One isoleucine of the target, carbamoyl-phosphate synthase (glutamine-hydrolyzing), meets a 73-residue minibinder in two ways: its backbone pairs with a binder strand, and its side chain lies against the binder's hydrophobic residues. All structures and binding effects here are computed, and none is measured.

Target sequence: MRVAYRTFNKPIFGICMGNQIMGLAAGLEAYKLPFGNRGHNQPAVNLTNGQCVITSQNHGYALKDDVMPSGWQRYFVNANDGSNEGIRHTFLPFSSVQFHPEAKGGPQDTRYLFDSFLTQVREFKAQRQELSEQQECVMGNAAQSAEPMAARA

Starting binder: QKIETFDNPEDAAKYLLEELDEVERLYEEGLYEDDDPANVGFLVRLDENDDIVIAKFTEDEFEEFFESLIYNQ

Predicted structure:
Amino acid sequence: MRVAYRTFNKPIFGICMGNQIMGLAAGLEAYKLPFGNRGHNQPAVNLTNGQCVITSQNHGYALKDDVMPSGWQRYFVNANDGSNEGIRHTFLPFSSVQFHPEAKGGPQDTRYLFDSFLTQVREFKAQRQELSEQQECVMGNAAQSAEPMAARA
Amino acid sequence: QKIETFDNPEDAAKYLLEELDEVERLYEEGLYEDDDPANVGFLVRLDENDDIVIAKFTEDEFEEFFESLIYNQ
């Protein structure tokens, strides 16, 4: 039972084959699609909010997501064939997408995915700073009687 | 494999989008097939200094690299 990497909850975001890598590490298997999902007008449904986004896809394998490991859930699925297009952990800052977020020529439908990763980074840094302040408070011997610690520092 | 580190998120986002745009450009040029080098992946994470690291992989490299990030983080 390896607990060490759970105490290092630094955000990880996988893209394209990064989705397959994250899925394998989570305990999913991958399978070969009959013809692949290829094209830059492929619809993907964000299962967390039900929104459909247009994506660029080029992959010959997909994660088998019919039974998800504990703590993991489907994130995106291809609207045409139901194949996996992303996974995420329910409370750890791990997520991934199979499709290619587009930068040019398409809508900016997937830019928010990188913004979501940055939000997870901010939350990670804030949590680490909170723990550091708690340790500092426990170790601290208040030098002066006027310290406002009891009022909440 | 190609690993890039960024100390600000805007530069990281710009780099990632440019790399993904190159993949799309290869697709539009008809170079996208199963045996095409366009089978790539990316992992975005933080290093020990909390700088953003973007790692670009080919298919042959990704399992070993991701396991290293998870188990040794």

That isoleucine is I15. The binder's second strand pairs with it through F42, and with target F13 through V44. The binder's first helix runs past target L118, F114 and P101, while its second covers target M17, I21 and A25. Each trial is compared with the template, the best design so far.

## Trial 1: L20F+I70K

L20F+I70K lowers the binder's predicted affinity. Binder L20, in the first helix, rests against target P101, and the phenylalanine reaches target I15 as well. Position 70, in the second helix, makes no lasting contact with either side chain. The ring may crowd a space suited to leucine, though this trial cannot separate the mutations.

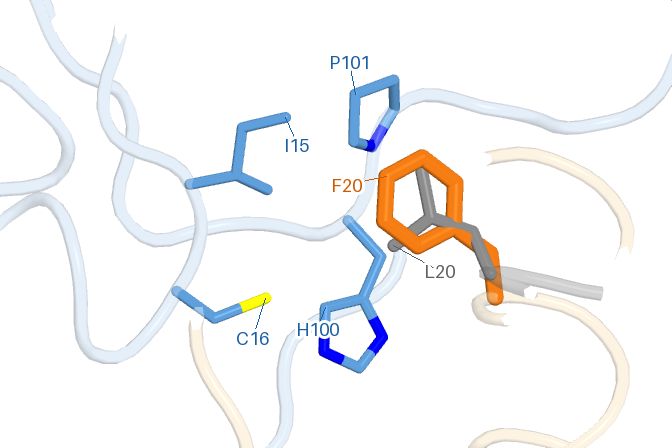
L20F beside target I15, C16, H100 and P101, with the old side chain gray, the new one orange and target residues blue. Each close-up shows one of several predicted models, with close polar atoms joined by dashes; the text counts only contacts that most of the models share.

## Trial 2: V44Y

In the V44Y variant, predicted recognition of the target is poorer. Binder V44 lies against target F13 and F117. Tyrosine keeps these contacts and the backbone pairing and extends to I15 and F114, while binder A13 loses touch with F114. A large ring with a polar tip may fit this hydrophobic patch badly despite touching more of it.

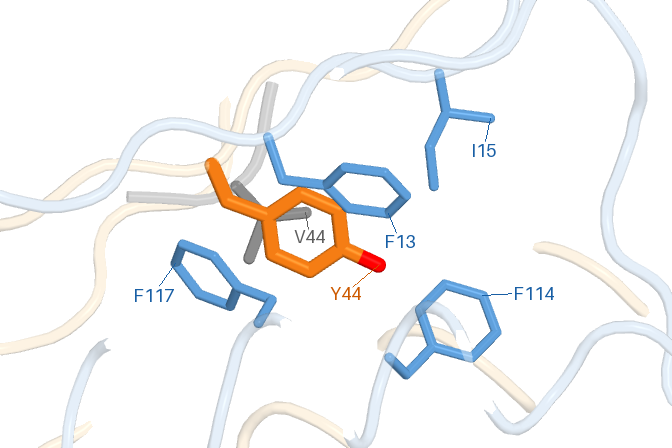
V44Y among target F13, I15, F114 and F117.

## Trial 3: V44L

The V44L form is predicted to grip the target more tightly. Leucine preserves the strand pairing and the contacts with target F13 and F117, and adds F114. It plausibly fills space that valine leaves open, without tyrosine's bulk or hydroxyl. V44L enters the template.

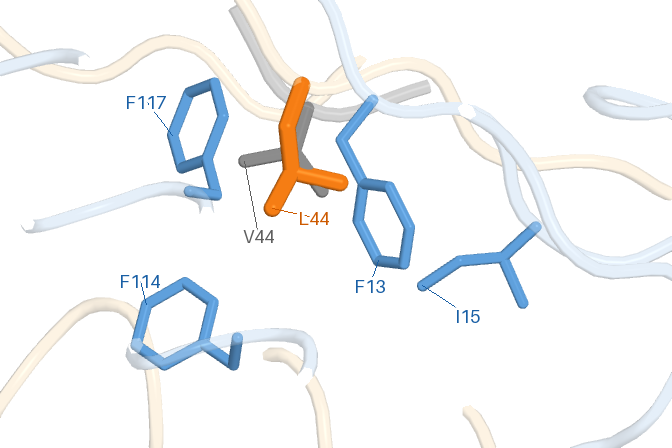
V44L among target F13, I15, F114 and F117.

## Trial 4: E33P

With E33P, computed affinity holds steady. Neither glutamate nor proline at this binder loop position stays in contact with the target, and the loop appears to tolerate the stiffer residue. The template keeps E33.

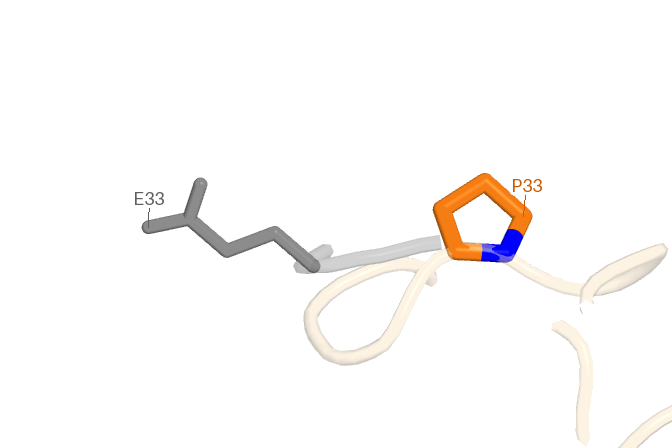
E33P, with the old binder overlaid on the new pose and no target residue close enough to draw.

## Trial 5: P37D+A38E

As for P37D+A38E, the binder is expected to bind much like the template. In the same loop, P37 has no stable contact and A38 only grazes target N58. The new aspartate forms a salt bridge with target R38, and the glutamate hydrogen-bonds to target Q20 and leans on H59. The cost of taking these charges out of water may cancel the gain. Neither mutation is kept.

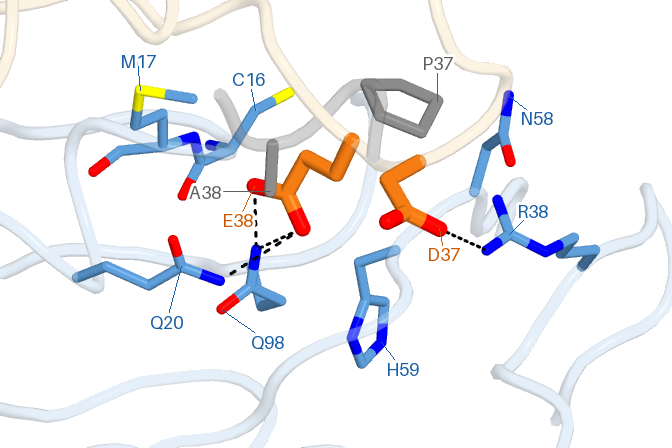
P37D+A38E near target M17, Q20, R38, N58 and H59.

## Trial 6: F66L

F66L leaves predicted affinity essentially unchanged. In the binder's second helix, phenylalanine touches target A25, whereas leucine touches the neighboring L24. One hydrophobic contact replaces another, which suggests that this surface does not require a ring. F66 stays.

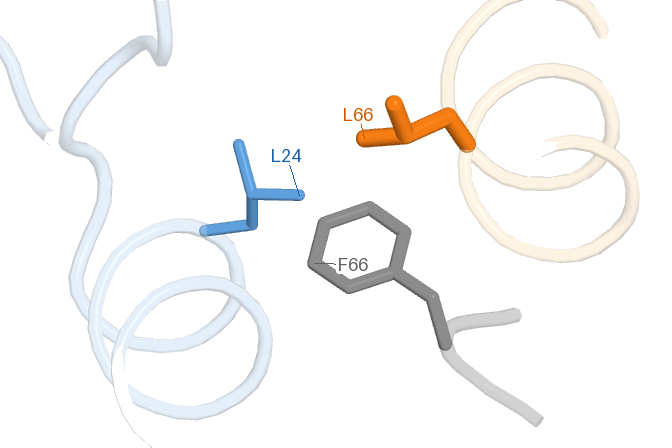
F66L beside target L24, with the old binder overlaid on the new pose.

## Trial 7: L69I

In the L69I variant, modelled recognition is intact. Leucine, near the end of the binder's second helix, has no persistent contact, while isoleucine reaches target I12. The added contact seems too peripheral to matter, and the template keeps L69.

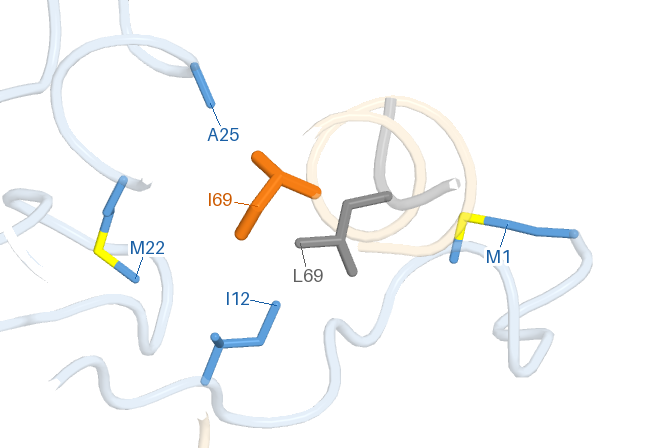
L69I near target M1, I12, M22 and A25.

## Trial 8: P37E+D50Y

The P37E+D50Y form is predicted to hold the target about as tightly as the template does. Binder loop position 37 stays clear of the target with either residue. D50, on the binder's third strand, forms salt bridges with target K10 and R128. Tyrosine gives these up and lies against K10 and F124, keeping the backbone hydrogen bond to K125. Nonpolar contact may compensate for the lost charge pairing. Neither mutation is carried forward.

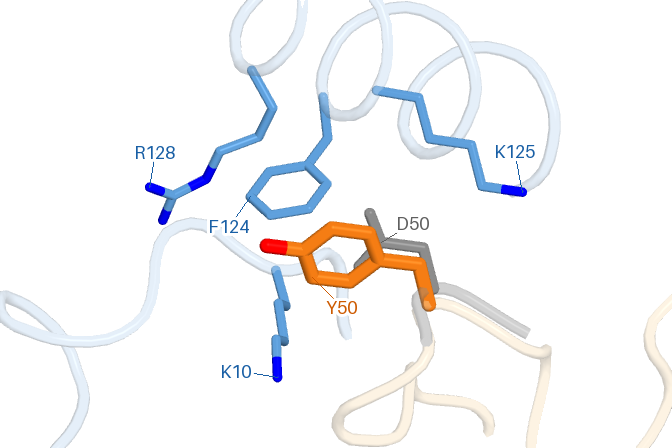
D50Y among target K10, F124, K125 and R128.

## Trial 9: I70K

With I70K alone, predicted affinity stays level. Binder I70 only brushes target A25, and lysine makes no lasting contact. This points to L20F as the likelier cause of the loss in trial 1, although the template has since gained V44L. I70 remains.

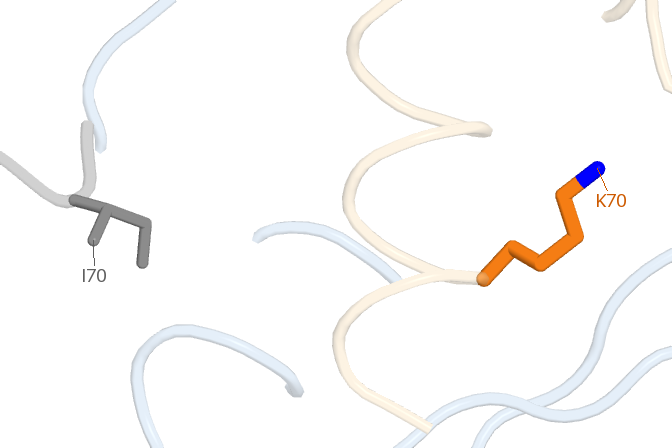
I70K, with the old binder overlaid on the new pose and no target residue within drawing range.

## Trial 10: E24I+D50Y

For E24I+D50Y, predicted binding is far looser than the template's. Binder E24, in the first helix, hydrogen-bonds to target H40 and rests against it, close to the like charge of target E102. Isoleucine loses H40 and touches E102, while Y50 again trades salt bridges for contact with K10 and F124.

Since D50Y is tolerated alongside P37E, suspicion falls on E24I, though it is not tested alone. A rigid, β-branched side chain may sit poorly in this helix and against the target's polar groups. Both mutations are dropped.

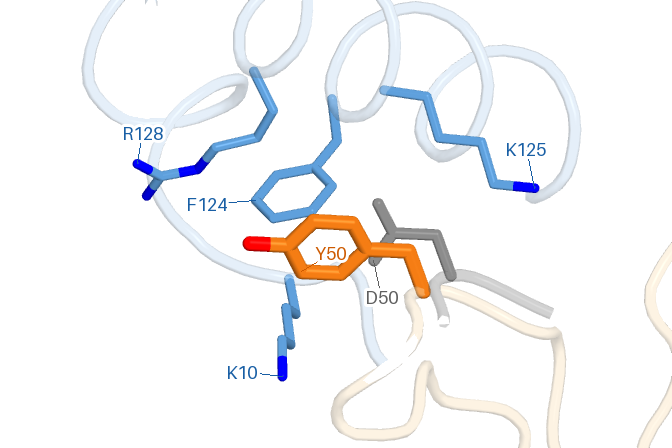
D50Y, from the E24I+D50Y variant, among target K10, F124, K125 and R128.

## Trial 11: D35E

D35E has no clear effect on computed affinity. Aspartate in this binder loop has no stable partner, and the longer glutamate reaches target R38 to form a salt bridge. As in trial 5, pairing with that arginine is not enough by itself, perhaps because water competes for the charges. D35 stays.

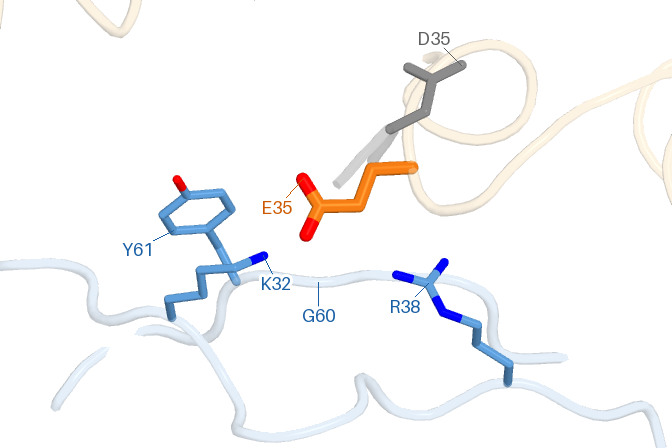
D35E near target K32, R38, G60 and Y61.

## Trial 12: D34N

The D34N variant is predicted to recognize the target about as well as the template does. Aspartate skims target K32, and asparagine skims target R38. With so little contact, the charge at this binder loop position seems unimportant. The template is unchanged.

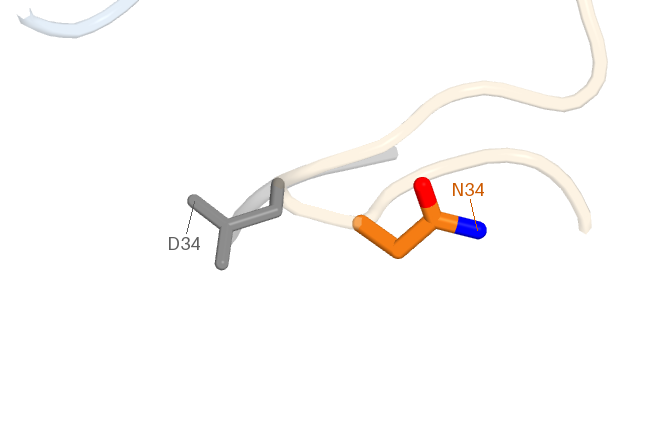
D34N, with the old binder overlaid on the new pose and no target residue near enough to show.

## Trial 13: P9E+A13V

The P9E+A13V form has a tighter predicted grip. Both positions lie early in the binder's first helix. Glutamate keeps proline's contact with target L118 and also reaches R122, forming a salt bridge. Valine, like alanine, meets target F114, but offers more hydrophobic surface. Either change could explain the gain, and they enter the template together.

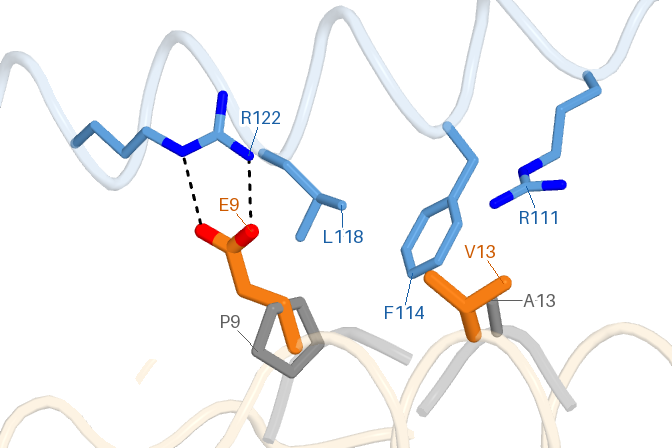
P9E+A13V beside target R111, F114, L118 and R122.

## Trial 14: R45F

With R45F, expected affinity holds steady. Position 45 lies on the binder's pairing strand, but arginine and phenylalanine alike make only glancing contact with target P11, I12 and F117. Strand side chains alternate in direction, so this one probably points away from the patch that L44 fills. R45 is retained.

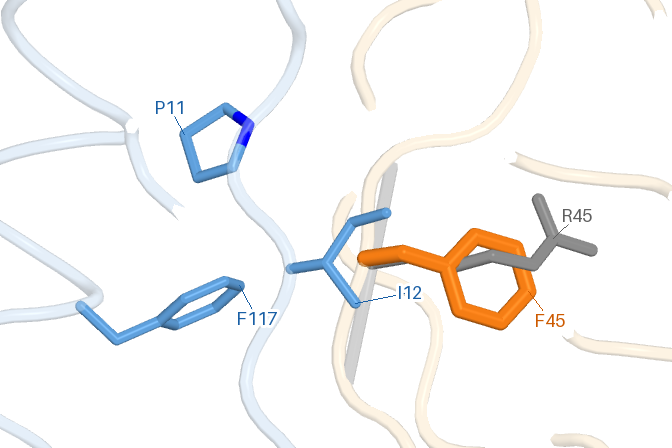
R45F near target P11, I12 and F117.

## Trial 15: F42N

With F42N, the binder is predicted to bind far more loosely. Asparagine keeps both the backbone pairing and the side-chain contact with target I15, so the contacts alone do not explain the loss. A small polar amide probably leaves a gap where the ring was and finds no partner in hydrophobic surroundings, which could also unsettle the binder's own core. F42 stays.

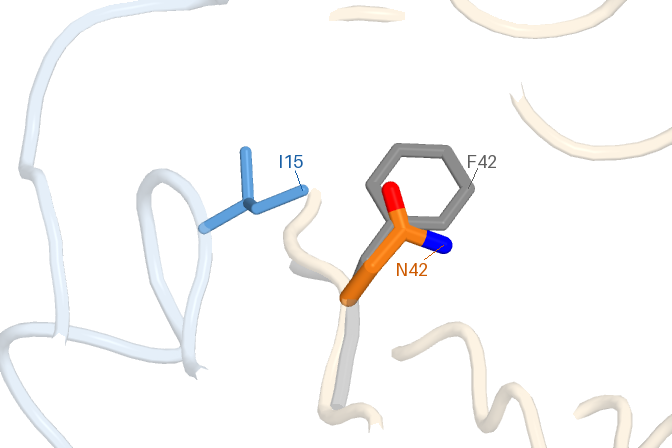
F42N against target I15.

## Trial 16: N39Y

N39Y leaves modelled affinity about where it is. Binder N39, in the loop just before the pairing strand, only grazes target M17, and tyrosine finds no lasting partner. Neighboring binder V40 gains contact with M17, to no evident benefit. The mutation is not kept.

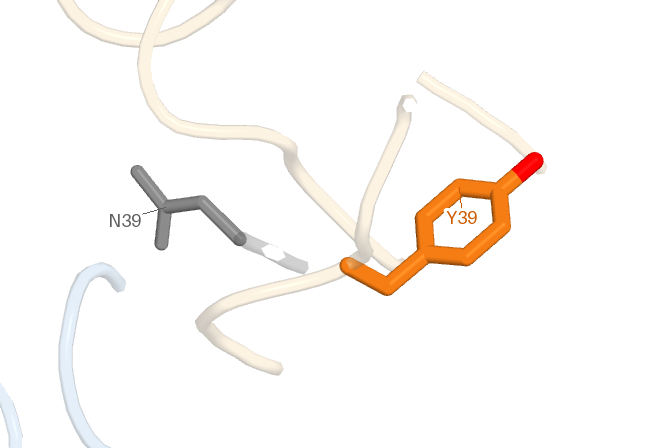
N39Y, with the old binder overlaid on the new pose and no target residue close enough to draw.

## Trial 17: E24M

In the E24M variant, predicted recognition is preserved. In this template, binder E24 hydrogen-bonds to target H40 and S56. Methionine gives up those bonds and settles against S56 and H100. The hydrogen bonds therefore look replaceable, and the loss in trial 10 may owe more to isoleucine's branched shape than to the missing carboxylate. The template keeps E24.

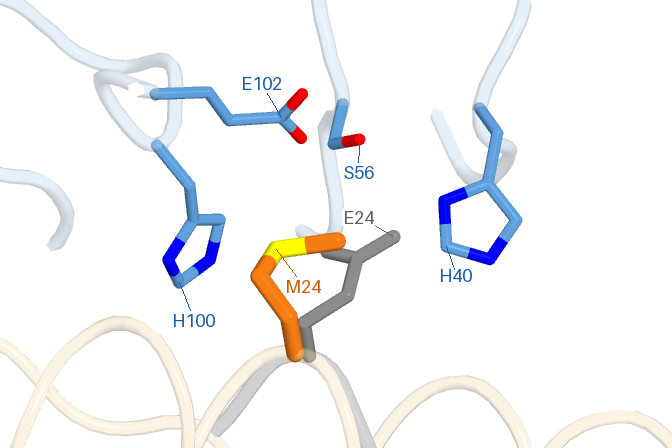
E24M among target H40, S56, H100 and E102.

## Trial 18: N39E

The N39E form is expected to hold the target more firmly. Where asparagine just skims target M17, glutamate lies along M17, N58 and H59, forms a salt bridge with R38 and hydrogen-bonds to the backbone of G60. Binder Y27 also gains contact with target R38.

The acids at binder positions 35 and 37 reach the same arginine without a predicted gain. This one may differ because it combines the salt bridge with close packing and a bond to the target's backbone, none of which tyrosine achieves here. N39E joins the template.

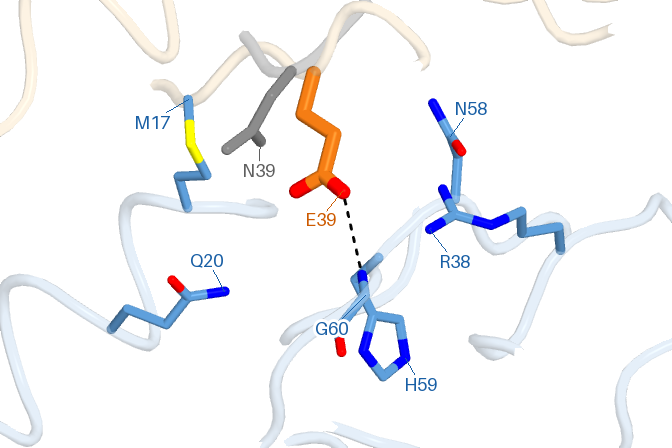
N39E among target M17, Q20, R38, N58, H59 and G60.

## Trial 19: E59M

With E59M, predicted affinity falls. Glutamate and methionine both rest against target M17, but farther along the binder's second helix, F66 loses its contacts with target I21 and A25. The substitution may shift the helix slightly, though the contacts at position 59 give no reason why. E59 stays.

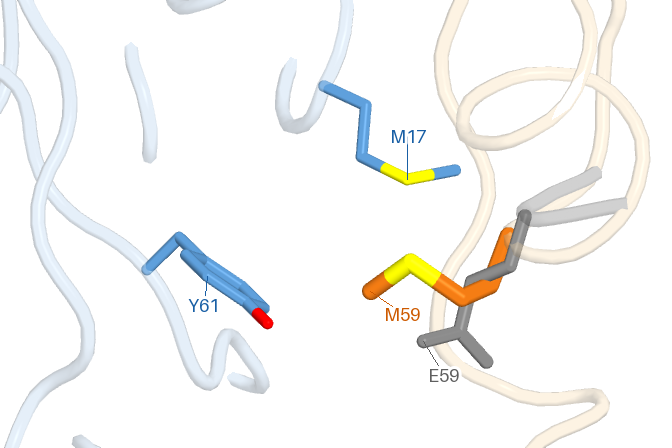
E59M beside target M17 and Y61.

## The final design

The best design is the template from trial 18, carrying P9E+A13V+N39E+V44L. It is predicted to bind far better than the starting binder, and its interface is modelled with confidence.

Final binder: QKIETFDNEEDAVKYLLEELDEVERLYEEGLYEDDDPAEVGFLLRLDENDDIVIAKFTEDEFEEFFESLIYNQ

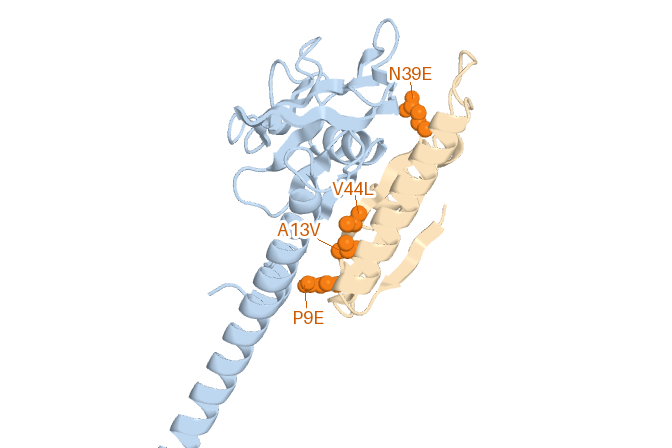
The final complex, with the target pale blue, the binder pale orange and the side chains that differ from the start as orange spheres.

## What this target wants

The predictions favor a binder strand that pairs through positions 40, 42 and 44 with target M17, I15 and F13, and carries well-fitted hydrophobic side chains. Position 42 favors phenylalanine over a small polar residue. Position 44, facing target F13 and F117, favors leucine over both valine and tyrosine.

Hydrophobic helix faces complete this core. Binder L16, L17 and L20 cover target F114 and its surroundings, and a ring at position 20 is probably best avoided. Binder F62, F65 and F66 cover target I21 and its neighbors, with leucine also tolerated at 66. Position 59 favors glutamate over methionine.

At the rim, the favored acids both pack and pair: E39 with target R38 and the G60 backbone, and E9, tested only together with V13, with target L118 and R122. Position 24 accepts long, flexible glutamate or methionine, while isoleucine is suspect. Changes at binder positions 33 to 35, 37, 38, 45, 69 and 70 make little predicted difference, even when they add a salt bridge or a hydrophobic contact.